# Nanobody variants against a molybdopterin synthase sulfur carrier subunit

The target was the molybdopterin synthase sulfur carrier subunit from Alphaproteobacteria.

Target sequence: MIIKYFSWVKDIVGKSEETISISPDIDTPEKLIDFLITKNEQYKKAFSKRATIKVAQNKIYISKSTKIKNDDEIAFFPPVTGG

Starting nanobody, numbered sequentially along the chain: EVQLLESGGGEVQPGGSLRLSCAASGFLLSKSYNSWYRQAPGKQREWVSTITSGGSTYYAESVKGRFTISRDNAKNTLYLQMSSLRAEDTAVYYCATYRFIKIDEDTEVNEYWGQGTLVTVKP

The predicted pose of the binder on its target:
């Protein structure tokens, strides 16, 4: 899975993209965020108010409950009109 | 009350092995993600490994192939099997678990940490 971070999400996480291999039990953006939070304080800080973060799967807006898979590109970014 | 208690640390020669244990009470480890972290003297605490509620495992690059995280759900205990130990693995090792609380479209995260167990790899 390729994960991309934009704007202040990128700045807090400290990277613009990473590649991870995920197992089938991480099958939604919600579960992916839960896993990322376990890795360090930067992820915990970036996703502390996850309702303010939007998700795209292969460049298409999705909800945090939408099914994702290991060969997807997932993007995390702030709302375009809320700032 | 959630409590985590690490054990199994000690002194070991380079190339040696140790198994760390983390016994939990007040919370079922199988309901969440569980992690090992370590902190060397004068350094920031770093992530070592995570196991998911479904049992999938993830490792920091520095320990991949040498360390194995596992969980015994019947004993409510998290393990870290360390092999091929090196001097740079010397640190206090901490286990952690998480309680994720959904509030509308947001999630609050409560973290619970053990007291740590010291691993010393002699030069």
């Amino acid at each position: 899975m390729i994960i991309k971070y934009f704007s202040w999400v990128k700045d807090i996480v400290g990277k613009s993209e990473e590649t991870i291999s995920i197992s089938p039990d991480i099958d939604t953006p919600e579960k992916l965020i839960d896993f990322l939070i376990t890795k360090n304080e930067q992820y915990k800080k970036a996703f502390s108010k996850r309702a303010t973060i939007k998700v795209a799967q292969n460049k298409i807006y999705i909800s945090k409950s939408t099914k994702i898979k290991n060969d997807d590109e997932i993007a995390f970014f702030p709302p375009v009109t809320g700032g | 009350e959630v409590q985590l208690l690490e054990s199994g640390g000690g002194e070991v020669q380079p190339g040696g092995s140790l198994r760390l244990s983390c016994a939990a009470s007040g919370f079922l480890l199988s309901k969440s993600y569980n992690s090992w972290y370590r902190q060397a003297p004068g350094k920031q605490r770093e992530w070592v490994s995570t196991i998911t509620s479904g049992g999938s495992t993830y490792y920091a690059e520095s320990v991949k192939g040498r360390f194995t995280i596992s969980r015994d759900n019947a004993k409510n205990t998290l393990y870290l099997q360390m092999s091929s130990l090196r001097a740079e693995d010397t640190a206090v090792y901490y286990c952690a678990t998480y309680r994720f609380i959904k509030i509308d479209e947001d999630t609050e995260v409560n973290e619970y940490w053990g007291q740590g167990t010291l691993v010393t790899v002699k030069p």

All structures and binding outcomes described here were computed rather than measured.

## Variant 1: Thr50Tyr/Tyr98Trp

Binder Thr50 (CDR2) lay against target Phe35 and Thr38 and hydrogen-bonded to the latter, which binder Tyr98 (CDR3) also touched. The predicted outcome of Thr50Tyr/Tyr98Trp was a large loss of binding relative to the starting design. No reliable pose emerged. The larger rings may have crowded target Thr38, although their effects were not separated.

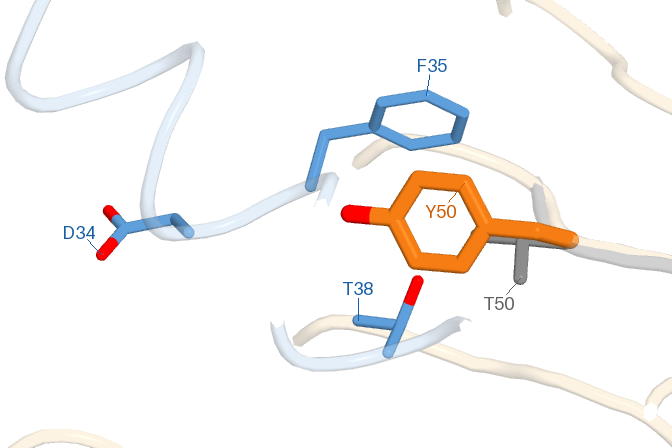
Thr50Tyr overlaid on the earlier pose, with the old side chain gray, the new one orange and target Asp34, Phe35 and Thr38 blue. Each close-up shows one of several predicted models, with close polar atoms joined by dashes; the text counts only contacts that most of the models share.

## Variant 2: Glu105Asp/Glu111Ser

In CDR3, binder Glu105 contacted target Ala51, while binder Glu111 formed a salt bridge with target Lys44 but lay near target Glu41. Against the starting design, Glu105Asp/Glu111Ser was predicted to bind far better, and it was carried forward. Asp105 only grazed target Arg50 and Ala51. Ser111 hydrogen-bonded to target Lys44, with which binder Val109 gained packing and a backbone hydrogen bond. Relief of repulsion from target Glu41 may have contributed, but neither mutation was tested alone.

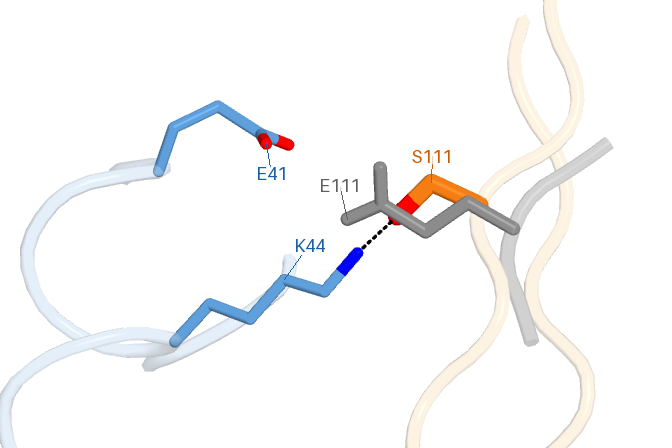
Glu111Ser with target Glu41 and Lys44.

## Variant 3: Tyr58Val

Binder Tyr58 (CDR2) rested on target Ile22, Ile26 and Phe35 and hydrogen-bonded to the backbone of target Ser23. Tyr58Val was predicted to leave the nanobody far less able to bind than the best design so far. Valine reached only target Phe35. Hydrogen bonds were also lost from binder Tyr37 to the backbone of target Lys39 and Asn40, and from binder Val109 to target Lys44, so the penalty in this background may have reflected changes across the interface.

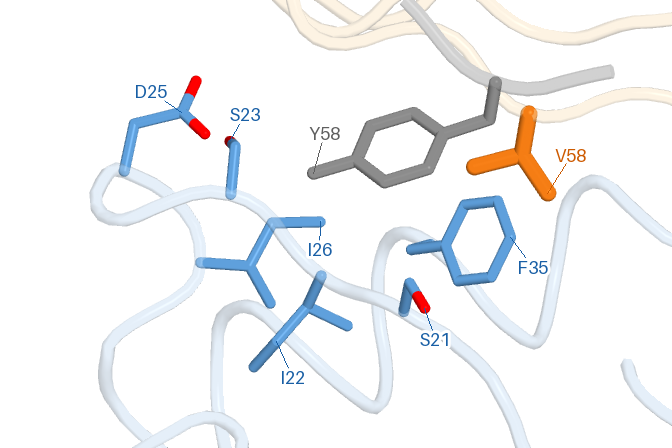
Tyr58Val with target Ile22, Ser23, Ile26 and Phe35.

## Variant 4: Tyr58Gln/Phe100His

Binder Tyr58 covered the target's hydrophobic Ile22, Ile26 and Phe35 patch, and binder Phe100 (CDR3) leaned on target Asp34. In the model, Tyr58Gln/Phe100His made a far looser binder than the best design so far. The complex could not be placed with confidence. Greater polarity at either position may have weakened packing.

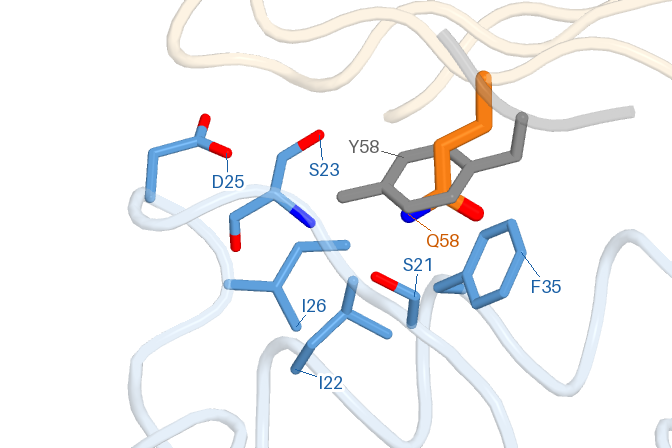
Tyr58Gln with target Ile22, Ser23, Ile26 and Phe35.

## Variant 5: Thr52Glu/Phe100Gln

Binder Thr52 (CDR2) hydrogen-bonded to target Asp25, and binder Phe100 contacted target Asp34. The computed outcome of Thr52Glu/Phe100Gln was a large loss relative to the best design so far, with no dependable pose. Either placing a carboxylate beside target Asp25 or removing the aromatic ring could have been responsible.

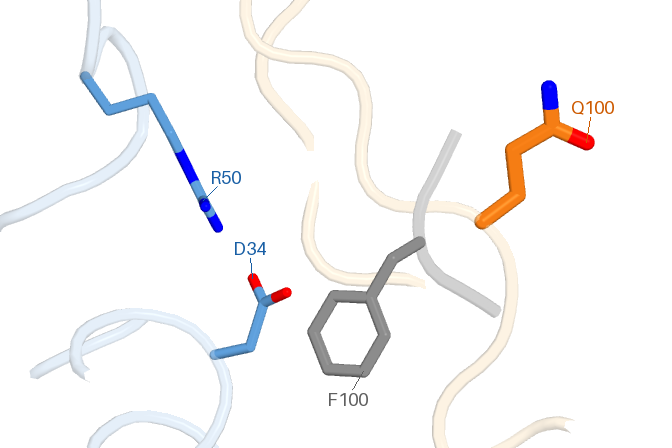
Phe100Gln overlaid on the earlier pose, with target Asp34 and Arg50.

## Variant 6: Ser56Gly/Asn110Pro

Binder Ser56 (CDR2) hydrogen-bonded to target Asp25, whereas binder Asn110 (CDR3) had no persistent target contact. Compared with the best design so far, Ser56Gly/Asn110Pro was predicted to bind worse. Gly56 only brushed target Ser23 and Asp25, and Pro110 made no lasting contact. Binder Thr107 lost its contacts with target Glu30 and Arg50, and binder Val109 its packing against target Lys44, suggesting that proline's constrained backbone disturbed CDR3.

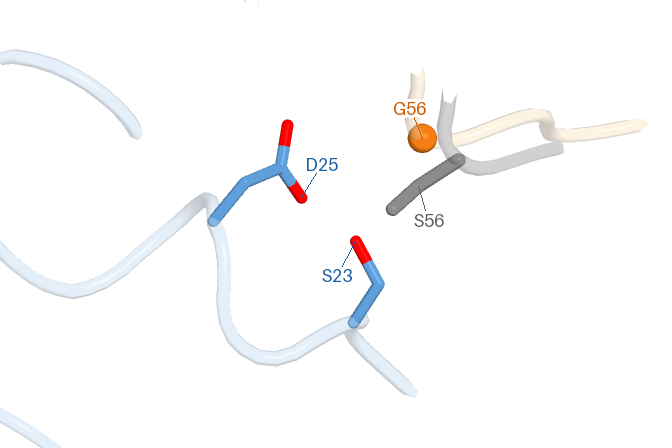
Ser56Gly with target Ser23 and Asp25.

## Variant 7: Ser56Gly/Asn110Tyr

Binder Ser56, the partner of target Asp25, again became glycine, while the noncontacting binder Asn110 became tyrosine. This variant was predicted to bind better than the best design so far and was carried forward. Gly56 again made only marginal contact, and Tyr110 none that persisted. Binder Trp47 gained packing against target Phe35, and binder Thr52 against target Asp25 and Ile26, although the Tyr37 and Val109 hydrogen bonds lost in variant 3 were lost here too. Only position 110 distinguished this variant from the preceding one, so tyrosine probably suited the loop better than proline.

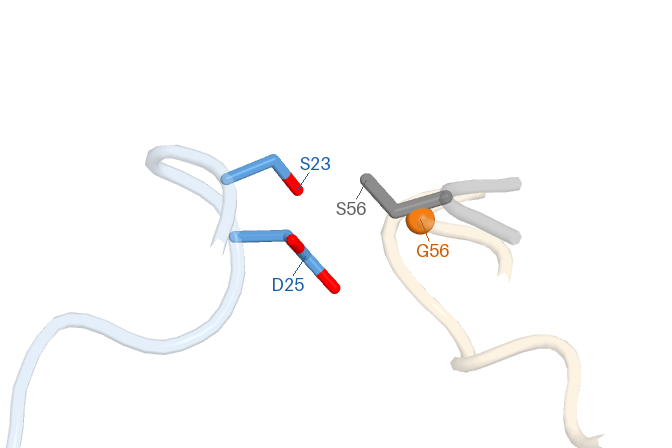
Ser56Gly beside target Ser23 and Asp25.

## Variant 8: Ser32Gly/Gly56Ser

Binder Ser32 (CDR1) had no stable target contact, and binder Gly56 skimmed target Ser23 and Asp25. Ser32Gly/Gly56Ser was expected to make a looser binder than the best design so far. Ser56 regained its hydrogen bond to target Asp25, and binder Phe100 reached target Ile37. However, binder Thr52 lost its packing against target Asp25 and Ile26, and binder Tyr33 its hydrogen bond to the target Lys31 backbone. The restored bond may have come at the expense of close CDR2 packing.

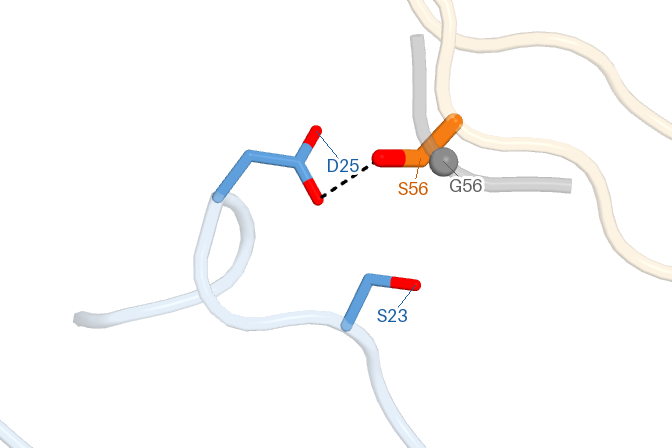
Gly56Ser with target Ser23 and Asp25.

## Variant 9: Ser32Gly

The noncontacting binder Ser32 was next changed to glycine alone. The predicted outcome was an improvement on the best design so far, and the mutation was carried forward. Gly32 did not engage the target either, and the only gain, packing of binder Tyr58 against target Asp25, did not clearly explain the result. The comparison traced the loss in variant 8 to Gly56Ser.

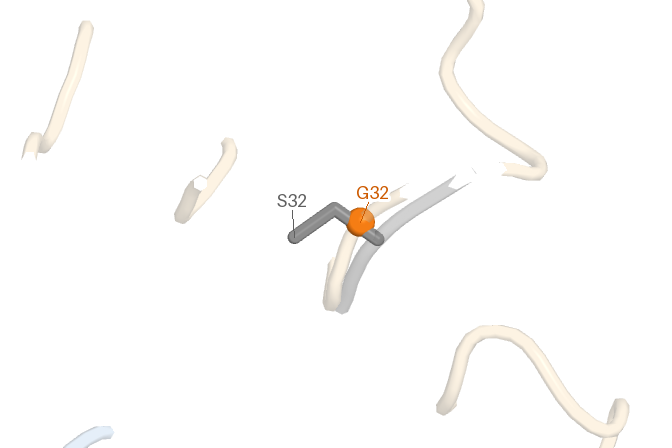
Ser32Gly, with no target residue close enough to be drawn.

## Variant 10: Tyr58Phe

Binder Tyr58 now contacted target Ile22, Asp25, Ile26 and Phe35 and hydrogen-bonded to target Ser23 and Asp25. Against the best design so far, Tyr58Phe was computed to be about equivalent and was not retained. Phenylalanine kept the hydrophobic contacts but lost those with target Ser23 and Asp25, suggesting that the hydroxyl added little.

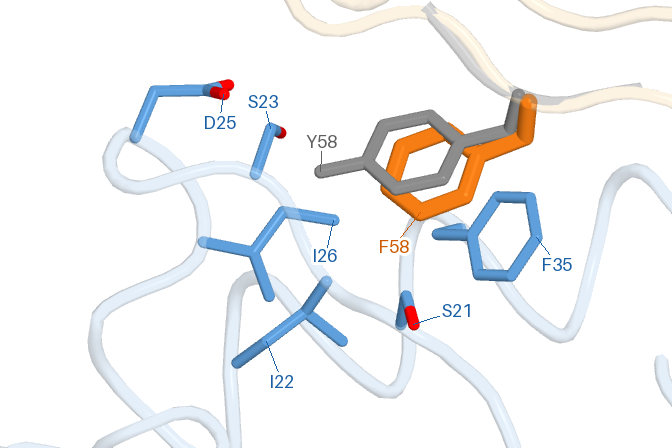
Tyr58Phe with target Ile22, Ser23, Asp25, Ile26 and Phe35.

## Variant 11: Tyr58Arg

Binder Tyr58, lying over the same hydrophobic patch, was replaced by arginine. The variant was predicted to be far less able to bind than the best design so far. It yielded no trustworthy pose, plausibly because burying a charge against nonpolar side chains is costly.

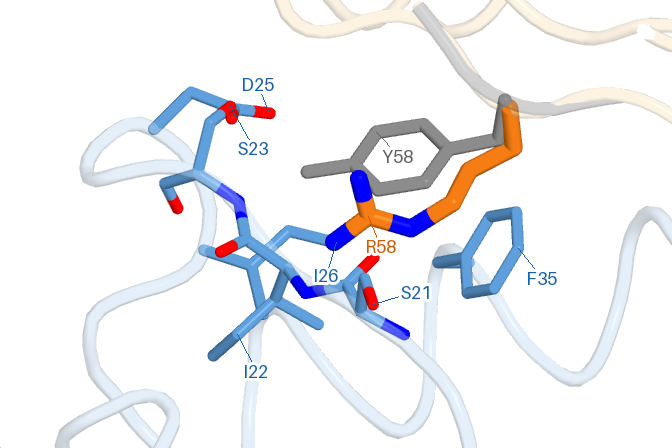
Tyr58Arg overlaid on the earlier pose, with target Ile22, Asp25, Ile26 and Phe35.

## Variant 12: Ser35Asp/Lys102Arg

Binder Ser35 (CDR1) scarcely reached target Thr38, and binder Lys102 (CDR3) formed a salt bridge with target Glu30. Ser35Asp/Lys102Arg was modelled as a far looser binder than the best design so far, and its placement was uncertain. Because arginine preserves the positive charge, a partly buried aspartate seemed the likelier cause, but this was not isolated.

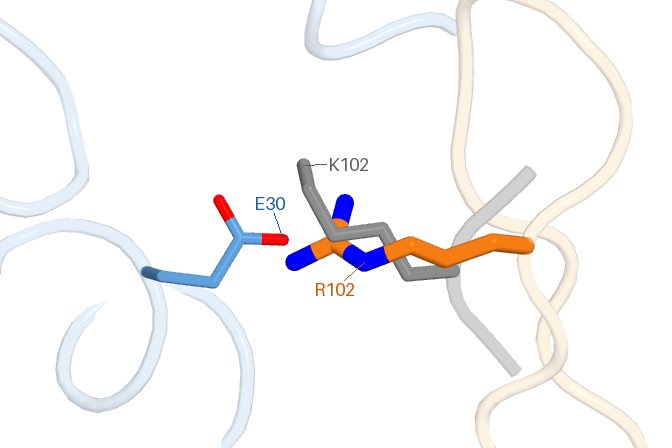
Lys102Arg overlaid on the earlier pose, with target Glu30.

## Variant 13: Phe100Tyr

Binder Phe100 rested against target Asp34. The predicted outcome of Phe100Tyr was essentially no change, and the best design so far was kept. Tyrosine preserved the packing and added a hydrogen bond to the target Asp34 backbone, which perhaps only repaid the cost of stripping water from the hydroxyl.

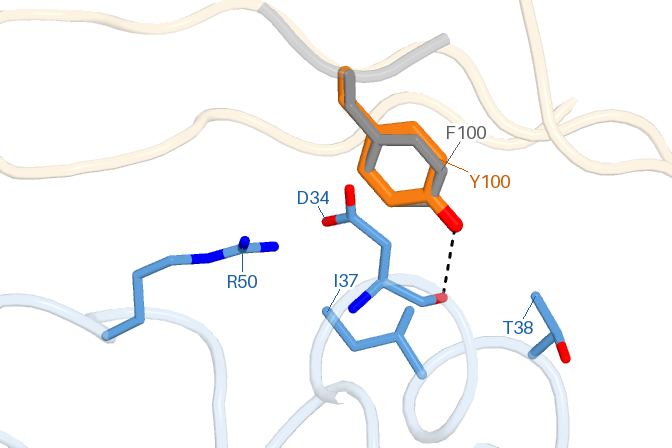
Phe100Tyr with target Asp34, Ile37, Thr38 and Arg50.

## Variant 14: Tyr98Phe

Binder Tyr98 lay against target Thr38. Tyr98Phe roughly matched the best design so far in predicted binding and was not adopted. The contact persisted, suggesting that the ring sufficed. Elsewhere, binder Phe100 gained contact with target Ile37, while binder Tyr33 lost its bond to target Lys31 and binder Thr52 its packing against target Ile26.

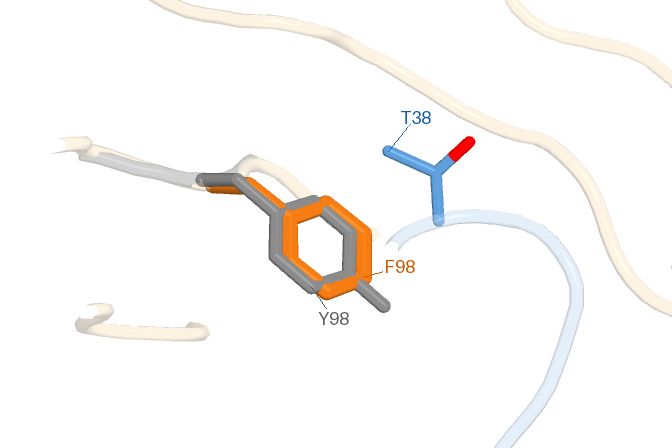
Tyr98Phe with target Thr38.

## Variant 15: Gly56Asp/Thr107Gly

Binder Gly56 lightly touched target Ser23 and Asp25, while binder Thr107 hydrogen-bonded to target Glu30 and contacted target Arg50. Gly56Asp/Thr107Gly was predicted to leave the nanobody far less able to bind than the best design so far. No convincing pose was found. Repulsion from target Asp25, loss of the threonine contacts or both may have contributed.

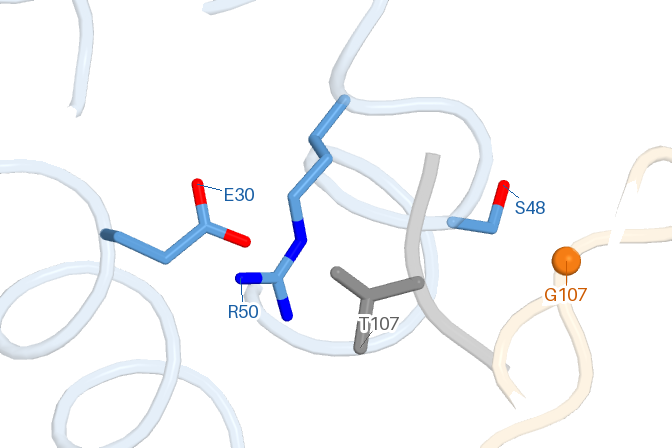
Thr107Gly overlaid on the earlier pose, with target Glu30, Ser48 and Arg50.

## Variant 16: Thr50Tyr

Binder Thr50, which touched target Phe35 and hydrogen-bonded to target Thr38, was mutated alone. Thr50Tyr was predicted to make a far looser binder than the best design so far, without a well-defined pose. This mutation was therefore damaging by itself, probably because the ring could not fit against the target helix.

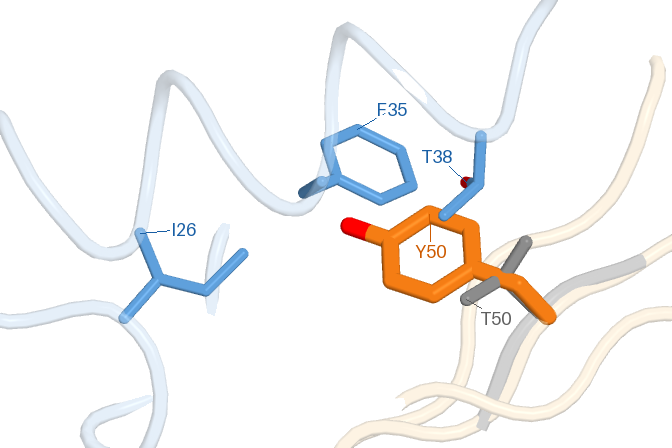
Thr50Tyr overlaid on the earlier pose, with target Ile26, Phe35 and Thr38.

## Variant 17: Phe100Arg

The ring of binder Phe100 contacted target Asp34. The computed outcome of Phe100Arg was a large loss relative to the best design so far. Arginine formed salt bridges with target Glu30 and Asp34 but approached target Arg50. Binder Ser111 gained a hydrogen bond to target Lys44, whereas binder Asp106 lost its bond to the target Arg50 backbone and binder Tyr58 its contacts with target Asp25. Repulsion and desolvation may have outweighed the new ion pairs.

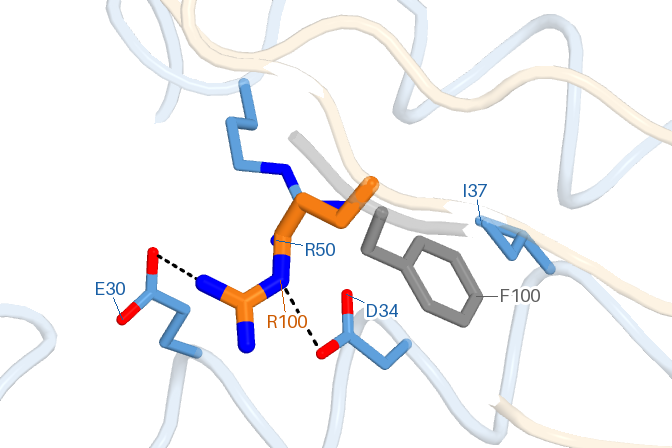
Phe100Arg with target Glu30, Asp34, Ile37 and Arg50.

## Variant 18: Tyr58Val

Binder Tyr58, spanning the hydrophobic patch and bonding to target Ser23 and Asp25, again became valine, now alongside binder Gly32, Gly56 and Tyr110. Predicted binding was about equivalent to that of the best design so far, which was kept. Valine touched only target Phe35, and binder Tyr33 lost its bond to target Lys31. Binder Phe100 and Val109 gained packing against target Ile37 and Lys44, respectively. The contrast with variant 3 suggested that the intervening mutations had reduced dependence on the ring.

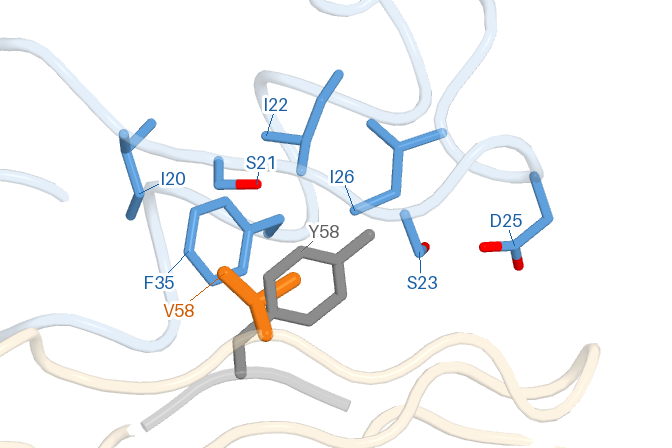
Tyr58Val with target Ile22, Ser23, Asp25, Ile26 and Phe35.

## Final design: Ser32Gly/Ser56Gly/Glu105Asp/Asn110Tyr/Glu111Ser

Variant 9 was the best overall, with a confidently modelled interface and far better predicted binding than the starting design.

Final sequence: EVQLLESGGGEVQPGGSLRLSCAASGFLLSKGYNSWYRQAPGKQREWVSTITSGGGTYYAESVKGRFTISRDNAKNTLYLQMSSLRAEDTAVYYCATYRFIKIDDDTEVYSYWGQGTLVTVKP

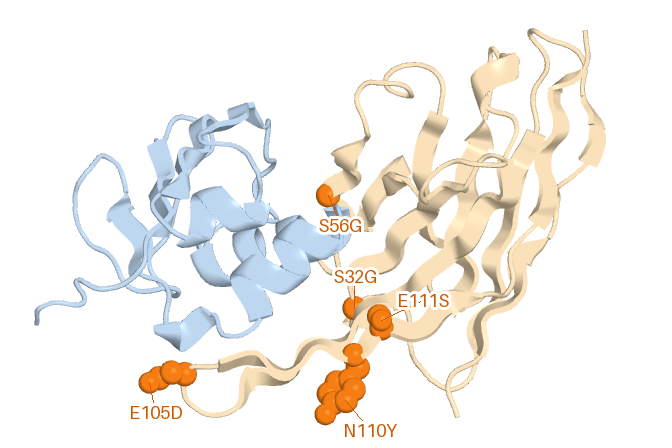
The final complex, with the target pale blue, the binder pale orange and side chains differing from the start as orange spheres.

## What the predictions favored

The modelled interface centered on the target helix bearing Asp34, Phe35 and Thr38, held by binder Tyr33, Thr50, Tyr98 and Phe100 and framework residues Tyr37 and Trp47. The predictions favored compact threonine at binder position 50 and accepted either phenylalanine or tyrosine at 98 and 100.

On one flank, binder Thr52 met target Asp25 and Ile26, with glycine preferred to serine at binder position 56. Binder position 58 suited an aromatic ring over target Ile22, Ile26 and Phe35, with valine tolerated only in the later background. On the other flank, binder Lys102 and Thr107 engaged target Glu30, binder Asp106 bonded to the backbone of target Arg50 and Ala51, and binder Val109 covered target Ile37. Neutral Ser111 together with Asp105 was favored in the binder, as were the noncontacting Gly32 and, alongside Gly56, Tyr110.

The predictions argued against bulk at binder position 50, arginine at 58 or 100, and proline at 110. Less certainly, because the evidence came from paired mutations, they disfavored acidic side chains at 35, 52, 56 and 111. Added hydrogen bonds or salt bridges did not reliably improve predicted binding, particularly when packing was lost or like charges were brought together.